Designing a minibinder against a very short patch repair endonuclease

The target was a very short patch repair endonuclease from Bacteroidota, a member of a family that nicks DNA at T:G mismatches. The site lay mainly along a helical stretch and its neighbouring loops. All structures and binding effects described here were computed, not measured.

Target sequence: MNILNESKRSYNMSQIKSKDTKPEIILRKYLHGQGIRFRLHGKYKKEILPGKPDVVLAKYKSVINVNGCFWHGHKGCKYYRLPKTNVDFWKWKISRNKANDILNTHKLNEIGWNVITIWECDLKDKREETLKNLLLLLSEIKPKTN

Starting binder, 71 residues: GEEEEEEAEESAEDAEQDRLIMRLWKRIQGASPGQLPKLAKSLPPDELEIFIILIIVLEEDNYELIPAPPQ

The two are predicted to dock like this:
């Protein structure tokens, strides 16, 4: 059970220790420290992928989205709490985002992309476990060679 | 070689998708529960897919409400 050796893991965590660091930056620094190449904001060969995924892993034909828990309606999450006023307005905003998430995932899957979603709270509160599980998931995906 | 930073234009397809979602959401909000099946029957297949997704999302969003502030 040693996918990451302790010194490499310790080094990566030390590079992303700031609690003020945005979740997407945490992910980017971790991937860089692992030697994983990526593009940002849906970029793939001169094109932009549906929904502009935060991270594009061409080698794994995979994209990663870091979803804000409030705006994407992370059910059961302490960061997902609505004001009691204007409930319909907030439900509309969040429903719109969730519908786009579903549609974009369908479009990406149709063109051969695997979609990985990471919640903001998992990167904030369960960072080490979340990033370790991401590497495990990627290790099970057959890399593209061209 | 030097890679030129390419400013990606927002996908027209992403923008149109978002506009369709907004339009259908407003129609759903304006409809009584009894009107929703009729609305669904009136939609082209691609809009019907979005409509169904919106209904599912709305049914999944069971918010725990905080009591209103005191007057």
């Amino acid at each position: 059970m040693n996918i990451l050796n302790e010194s490499k893991r310790s080094y990566n965590m030390s590079q992303i220790k700031s609690k003020d660091t945005k979740p997407e930056i945490i992910l980017r620094k971790y991937l860089h420290g692992q030697g994983i190449r990526f593009r940002l904001h849906g970029k793939y060969k001169k094109e932009i992928l549906p929904g502009k995924p935060d991270v594009v892993l061409a080698k794994y034909k995979s994209v990663i989205n870091v979803n804000g828990c409030f705006w994407h309606g992370h059910k059961g999450c302490k960061y997902y709490r609505l004001p009691k006023t204007n409930v319909d307005f907030w439900k509309w905003k969040i429903s719109r985002n969730k519908a786009n998430d579903i549609l974009n995932t369908h479009k990406l899957n149709e063109i051969g992309w695997n979609v990985i979603t990471i919640w903001e709270c998992d990167l904030k509160d369960k960072r080490e476990e979340t990033l370790k599980n991401l590497l495990l998931l990627l290790s099970e995906i057959k890399p593209k060679t061209n | 070689g030097e890679e030129e930073e390419e400013e990606a234009e927002e996908s027209a397809e992403d923008a149109e998708q978002d506009r369709l979602i907004m339009r259908l959401w407003k129609r759903i909000q304006g409809a009584s529960p009894g009107q929703l099946p009729k609305l669904a029957k009136s939609l082209p297949p691609d809009e019907l897919e979005i409509f169904i997704i919106l209904i599912i999302v709305l049914e999944e969003d069971n918010y725990e409400l905080i009591p209103a502030p005191p007057q």

The binder's first and third helices lay against the target's helical face, around Trp92, Ala99 and Leu103. Each candidate was built on the template, meaning the best design up to that point.

1. The first candidate combined p.Glu3Asp, p.Gln29Pro and p.Leu58Tyr. Binder Glu3 and Gln29 had no stable target contacts, and Leu58 only grazed target Ser95. The trio was predicted to bind worse and was dropped. No reliable pose emerged. Proline may have disturbed the first helix, or tyrosine crowded the third, but the effects could not be separated.

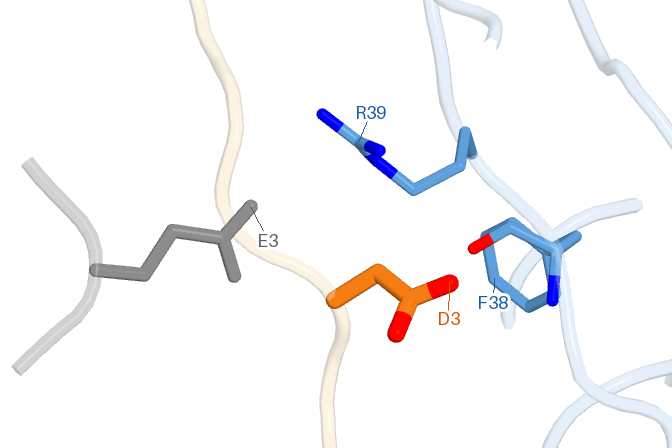
Position of p.Glu3Asp, overlaid on the earlier pose near target Phe38 and Arg39, with the old side chain gray, the new one orange and target residues blue. The close-ups each come from a single predicted structure, whose polar contacts are dashed; the text goes by what most predictions agree on, which may be fewer bonds.

2. The substitution p.Trp25Tyr changed a first-helix residue that rested against target Trp92. Predicted affinity rose, and this became the template. Tyrosine kept the Trp92 contact and reached Ser95, while the pose shifted and binder Asp61 gained a hydrogen bond to target Tyr80. The smaller aromatic ring perhaps let the helices settle more comfortably.

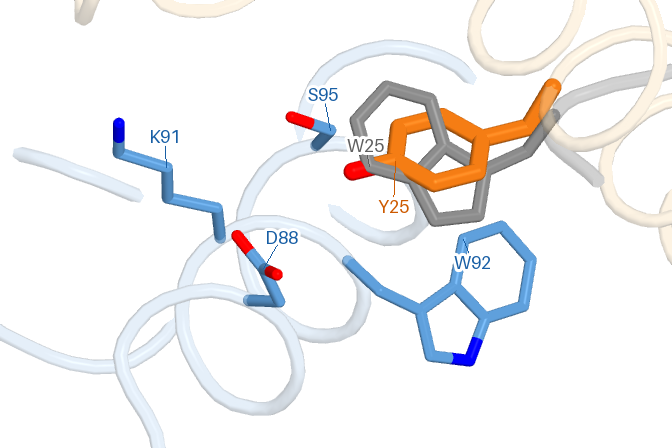
The p.Trp25Tyr site with target Asp88, Lys91, Trp92 and Ser95.

3. In the third helix, p.Glu49Met replaced a glutamate that touched target Leu103 and hydrogen-bonded to His106. The variant was a stronger predicted binder and was kept. Methionine lay against His106, and elsewhere binder Glu7 gained a salt bridge to target Lys52. A flexible nonpolar side chain probably suited this edge of the hydrophobic patch better than a charge.

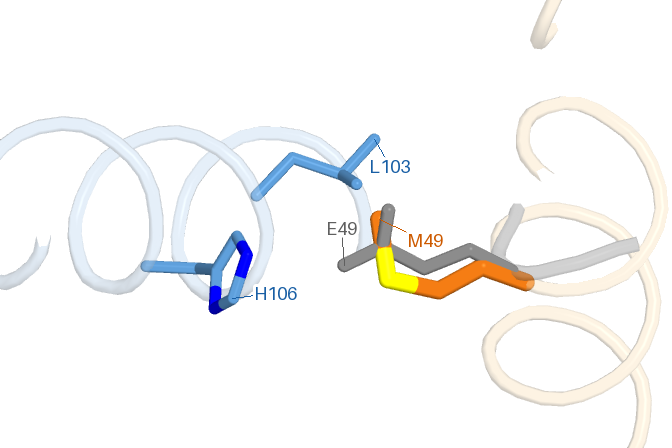
The p.Glu49Met site with target Leu103 and His106.

4. Binder Ile66, a loop residue that brushed target Arg81 and Leu82, underwent p.Ile66Leu. Modelled binding was essentially unaltered, so the template stood. Leucine found no lasting contact, the pose moved and the Glu7 salt bridge disappeared, suggesting that these peripheral interactions mattered little.

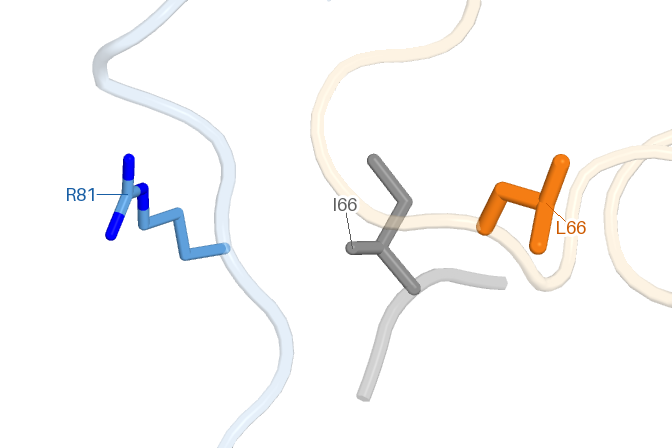
The p.Ile66Leu site with target Arg81.

5. This candidate carried p.Glu2Gln, p.Asp18Trp and p.Ile21His. Binder Glu2 had no steady partner, but Asp18 formed a salt bridge with target Arg96 and a hydrogen bond to Asn100, while Ile21 nestled among Trp92, Arg96, Ala99, Asn100 and Leu103. Calculations indicated that the set strongly disfavored complex formation, and it was discarded. The binder could not be placed with confidence. Losing the charge pair and putting a polar ring in the interface core were both plausible causes, though neither was tested alone.

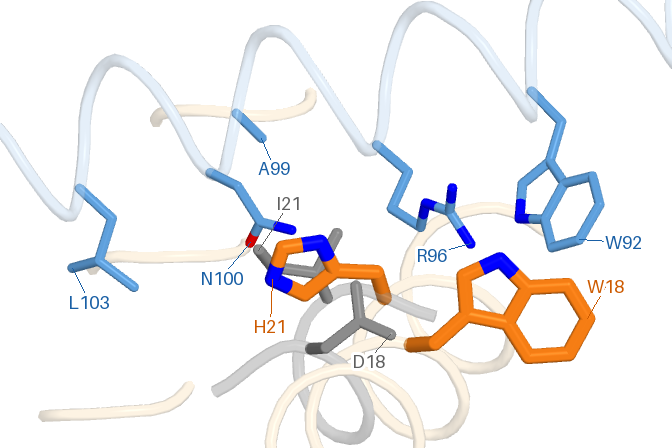
The p.Asp18Trp and p.Ile21His sites with target Trp92, Arg96, Ala99, Asn100 and Leu103.

6. Near the binder's C terminus, p.Pro69Gly removed a proline with no persistent target contact. The candidate was expected to bind no differently and was not kept. Glycine stayed clear of the target too, so extra tail flexibility apparently cost little.

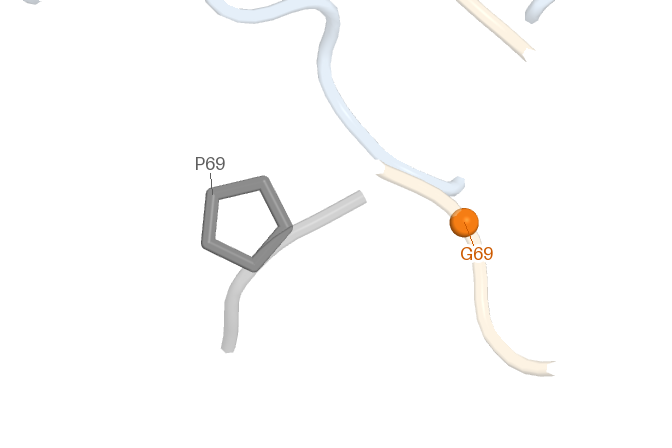
Position of p.Pro69Gly, with the old binder overlaid on the new pose and no target residue close enough to draw.

7. Next came p.Glu7Leu, p.Ala8Ser and p.Ile53Val together. In the binder's N-terminal loop, Glu7 paired with target Lys52 and Ala8 had no regular partner; Ile53, in the third helix, contacted target Ala99, Ile102 and Leu103. Computed affinity rose, and all three were carried forward. Leu7 traded the salt bridge for contact with target Ile48, Ser8 remained free, and Val53 kept all three neighbours. Either the new nonpolar contact or a better fit of the smaller valine might have helped, but no substitution could be credited individually.

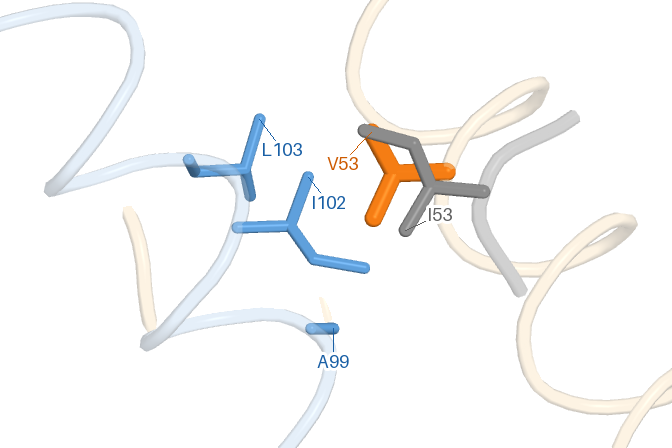
The p.Ile53Val site with target Ala99, Ile102 and Leu103.

8. The substitution p.Val57Asp altered a third-helix residue lying against target Ser95 and Lys98. This variant was a far weaker predicted binder and was rejected. It yielded no dependable pose. Despite the nearby lysine, the position probably needed nonpolar contact, since shielding a short carboxylate from water is costly; aspartate is also a poor helix former.

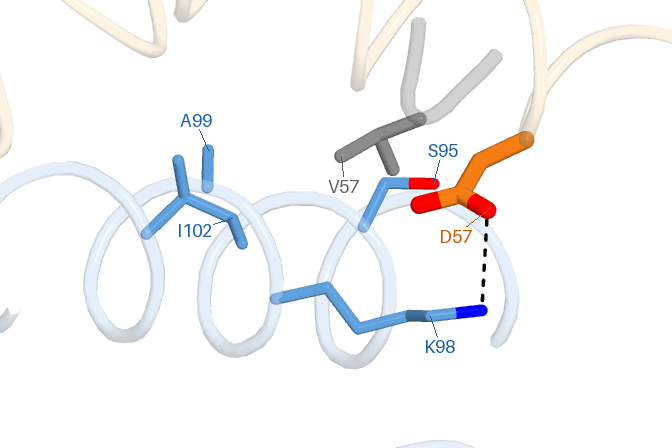
The p.Val57Asp site with target Ser95, Lys98, Ala99 and Ile102.

9. With p.Glu3Gln, a charge was removed from a binder loop position that had no stable hold on the target. Predicted binding was about the same, and the template stayed. Glutamine found no partner either, as fitted a position outside the interface.

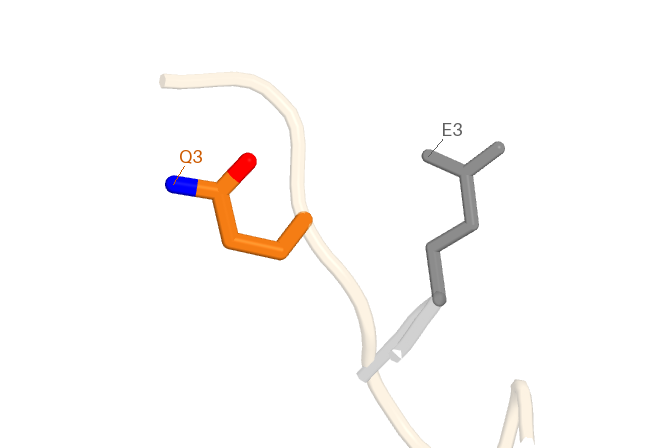
Position of p.Glu3Gln, with the old binder overlaid on the new pose and no target residue within drawing range.

10. The binder's C-terminal loop received p.Leu65Phe, p.Ile66Pro and p.Ala68Asp, all at positions then lacking steady target contacts. The combination was computed to be neutral toward complex formation and was set aside. None of the new residues engaged the target, which likely explained the tolerance of such different chemistry.

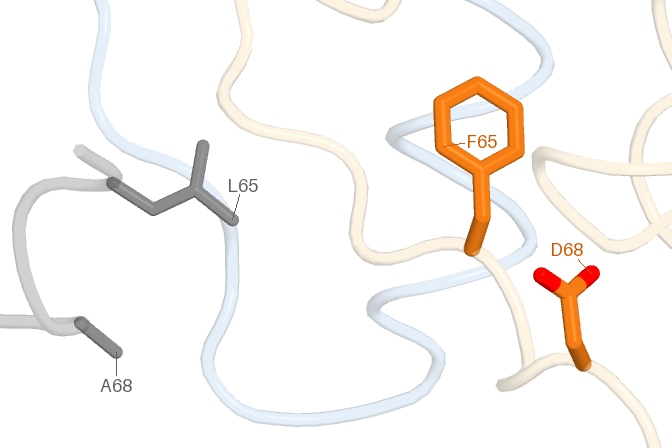
Positions of p.Leu65Phe and p.Ala68Asp, with the old binder overlaid on the new pose and no target residue near enough to show.

11. In the first helix, p.Gln17Leu replaced a glutamine that hydrogen-bonded to target Asn100, Asn104 and Lys107 and leaned on Leu103. The candidate was predicted to bind far worse and was dropped. No trustworthy pose was found. Leucine has a similar size but cannot make those hydrogen bonds, so the amide was probably what anchored this part of the helix.

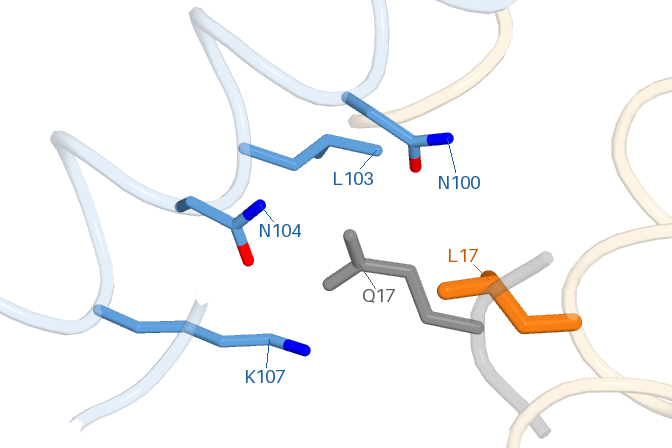
The p.Gln17Leu site with target Asn100, Leu103, Asn104 and Lys107.

12. The substitution p.Glu10Asp shortened a binder loop residue that touched target Ile48 and hydrogen-bonded to its backbone. Expected affinity held steady, leaving the template in place. Aspartate lost both interactions, implying that they had contributed little.

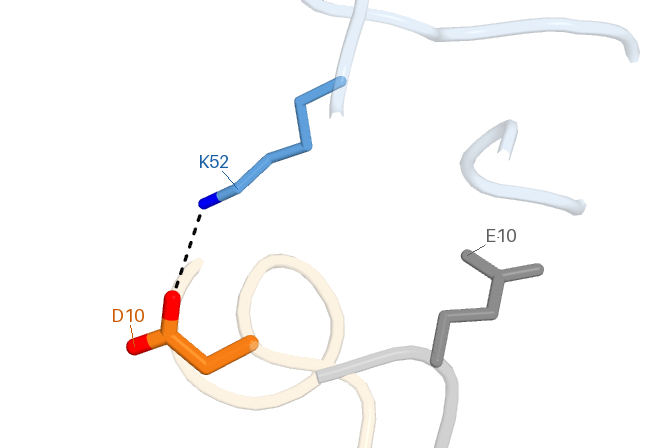
Position of p.Glu10Asp near target Lys52, with the old binder overlaid on the new pose.

13. Here p.Leu65Phe was tried alone, at a binder position without a consistent target contact. The variant was no different from the template in predicted binding and was not retained. Phenylalanine gained no partner, and the contact between binder Leu7 and target Ile48 lapsed without evident penalty.

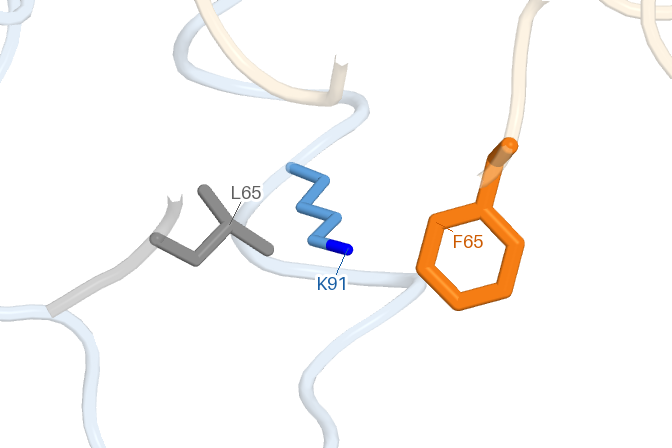
Position of p.Leu65Phe near target Lys91, with the old binder overlaid on the new pose.

14. This candidate joined p.Gln17Leu to p.Glu60Trp and p.Tyr63Asp. Binder Gln17 held its hydrogen bonds to target Asn100, Asn104 and Lys107, Glu60 formed a salt bridge with Lys98, and Tyr63 touched Lys75. Modelled binding was sharply reduced, and the set was rejected. The pose was again uncertain. Since p.Gln17Leu alone had caused a large drop, little could be learned about the other two.

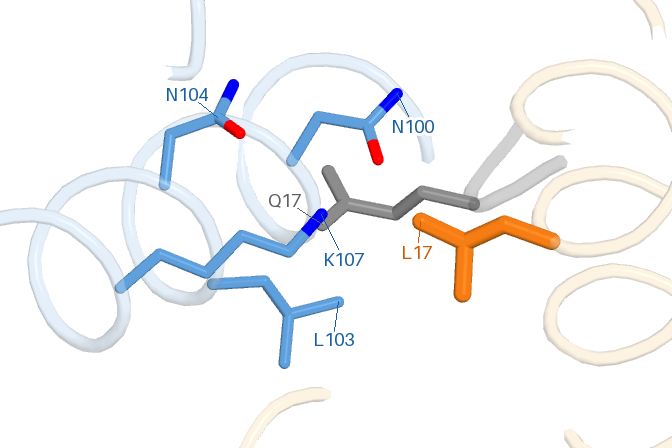
The p.Gln17Leu site in this combination, with target Asn100, Leu103, Asn104 and Lys107.

15. In the third helix, p.Asp61Met removed a hydrogen bond to target Ser95 and a salt bridge with Lys98. Calculations indicated that it favored complex formation, and it entered the template. Methionine lay across target Lys91, Ile94, Ser95 and Lys98; binder Glu64 gained contact with target Lys75, while Leu7 let go of Ile48. Lysines have long aliphatic stems, and covering these along with Ile94 was apparently worth more than the polar interactions.

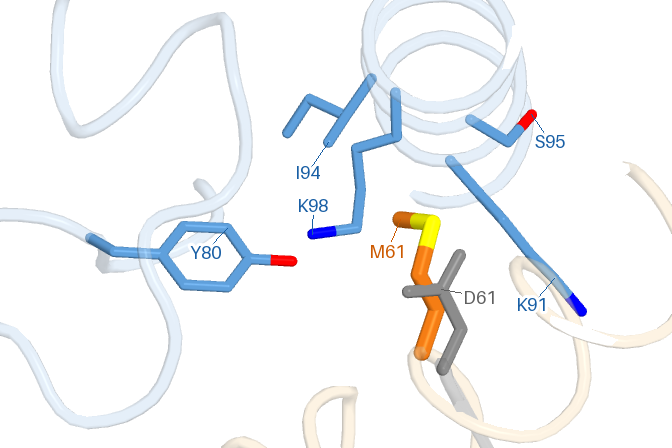
The p.Asp61Met site with target Tyr80, Lys91, Ile94, Ser95 and Lys98.

16. The substitution p.Glu10Val changed a binder loop residue that by then had no stable target contact. The candidate was predicted to bind much as before and was not adopted. Valine made no lasting contact either, reinforcing the impression from aspartate that this position was permissive.

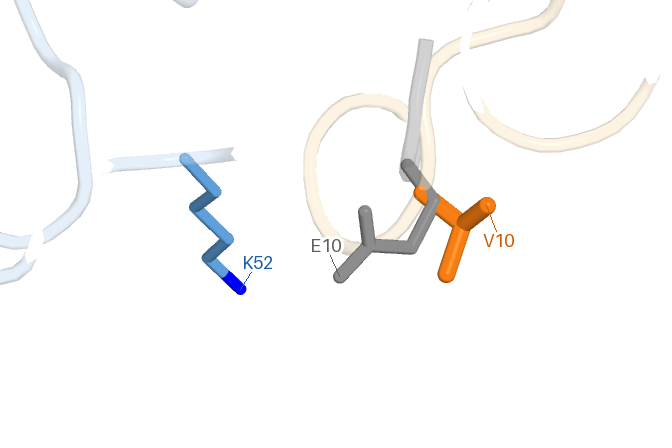
The p.Glu10Val site with target Lys52.

The best design was candidate 15, carrying p.Glu7Leu, p.Ala8Ser, p.Trp25Tyr, p.Glu49Met, p.Ile53Val and p.Asp61Met. It was predicted to bind far better than the starting design, with a confidently modelled interface.

Final binder: GEEEEELSEESAEDAEQDRLIMRLYKRIQGASPGQLPKLAKSLPPDELMIFIVLIIVLEEMNYELIPAPPQ

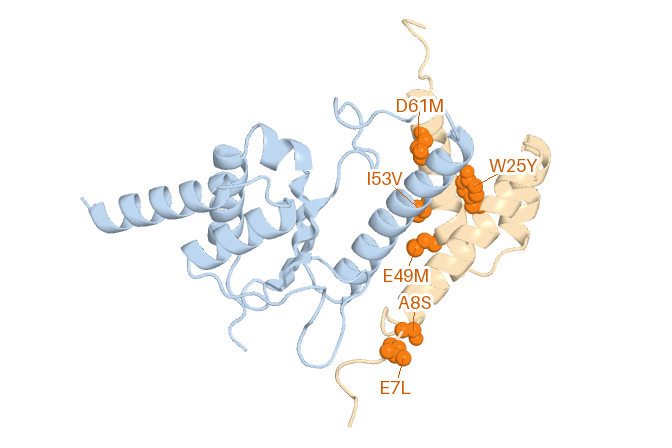
The final complex, with the target pale blue, the binder pale orange and side chains that differ from the start shown as orange spheres.

Overall, the predictions favored a nonpolar strip along the target helix, bordered by specific polar partners. On the binder's first helix, this meant an amide at Gln17 for target Asn100, Asn104 and Lys107, and tyrosine rather than tryptophan at position 25, against Trp92. The favored designs also retained Asp18, paired with target Arg96, and aliphatic Ile21 at the centre, although those two were only changed together.

On the third helix, the predictions favored Met49 against target Leu103 and His106, compact nonpolar Val53 and Val57 along the face from Ser95 to Leu103, and Met61 across Ile94 and the lysine stems. They argued against leucine at binder position 17, aspartate at 57, and assuming that a neighbouring lysine calls for an acid. Substitutions confined to the binder's terminal loops made little predicted difference.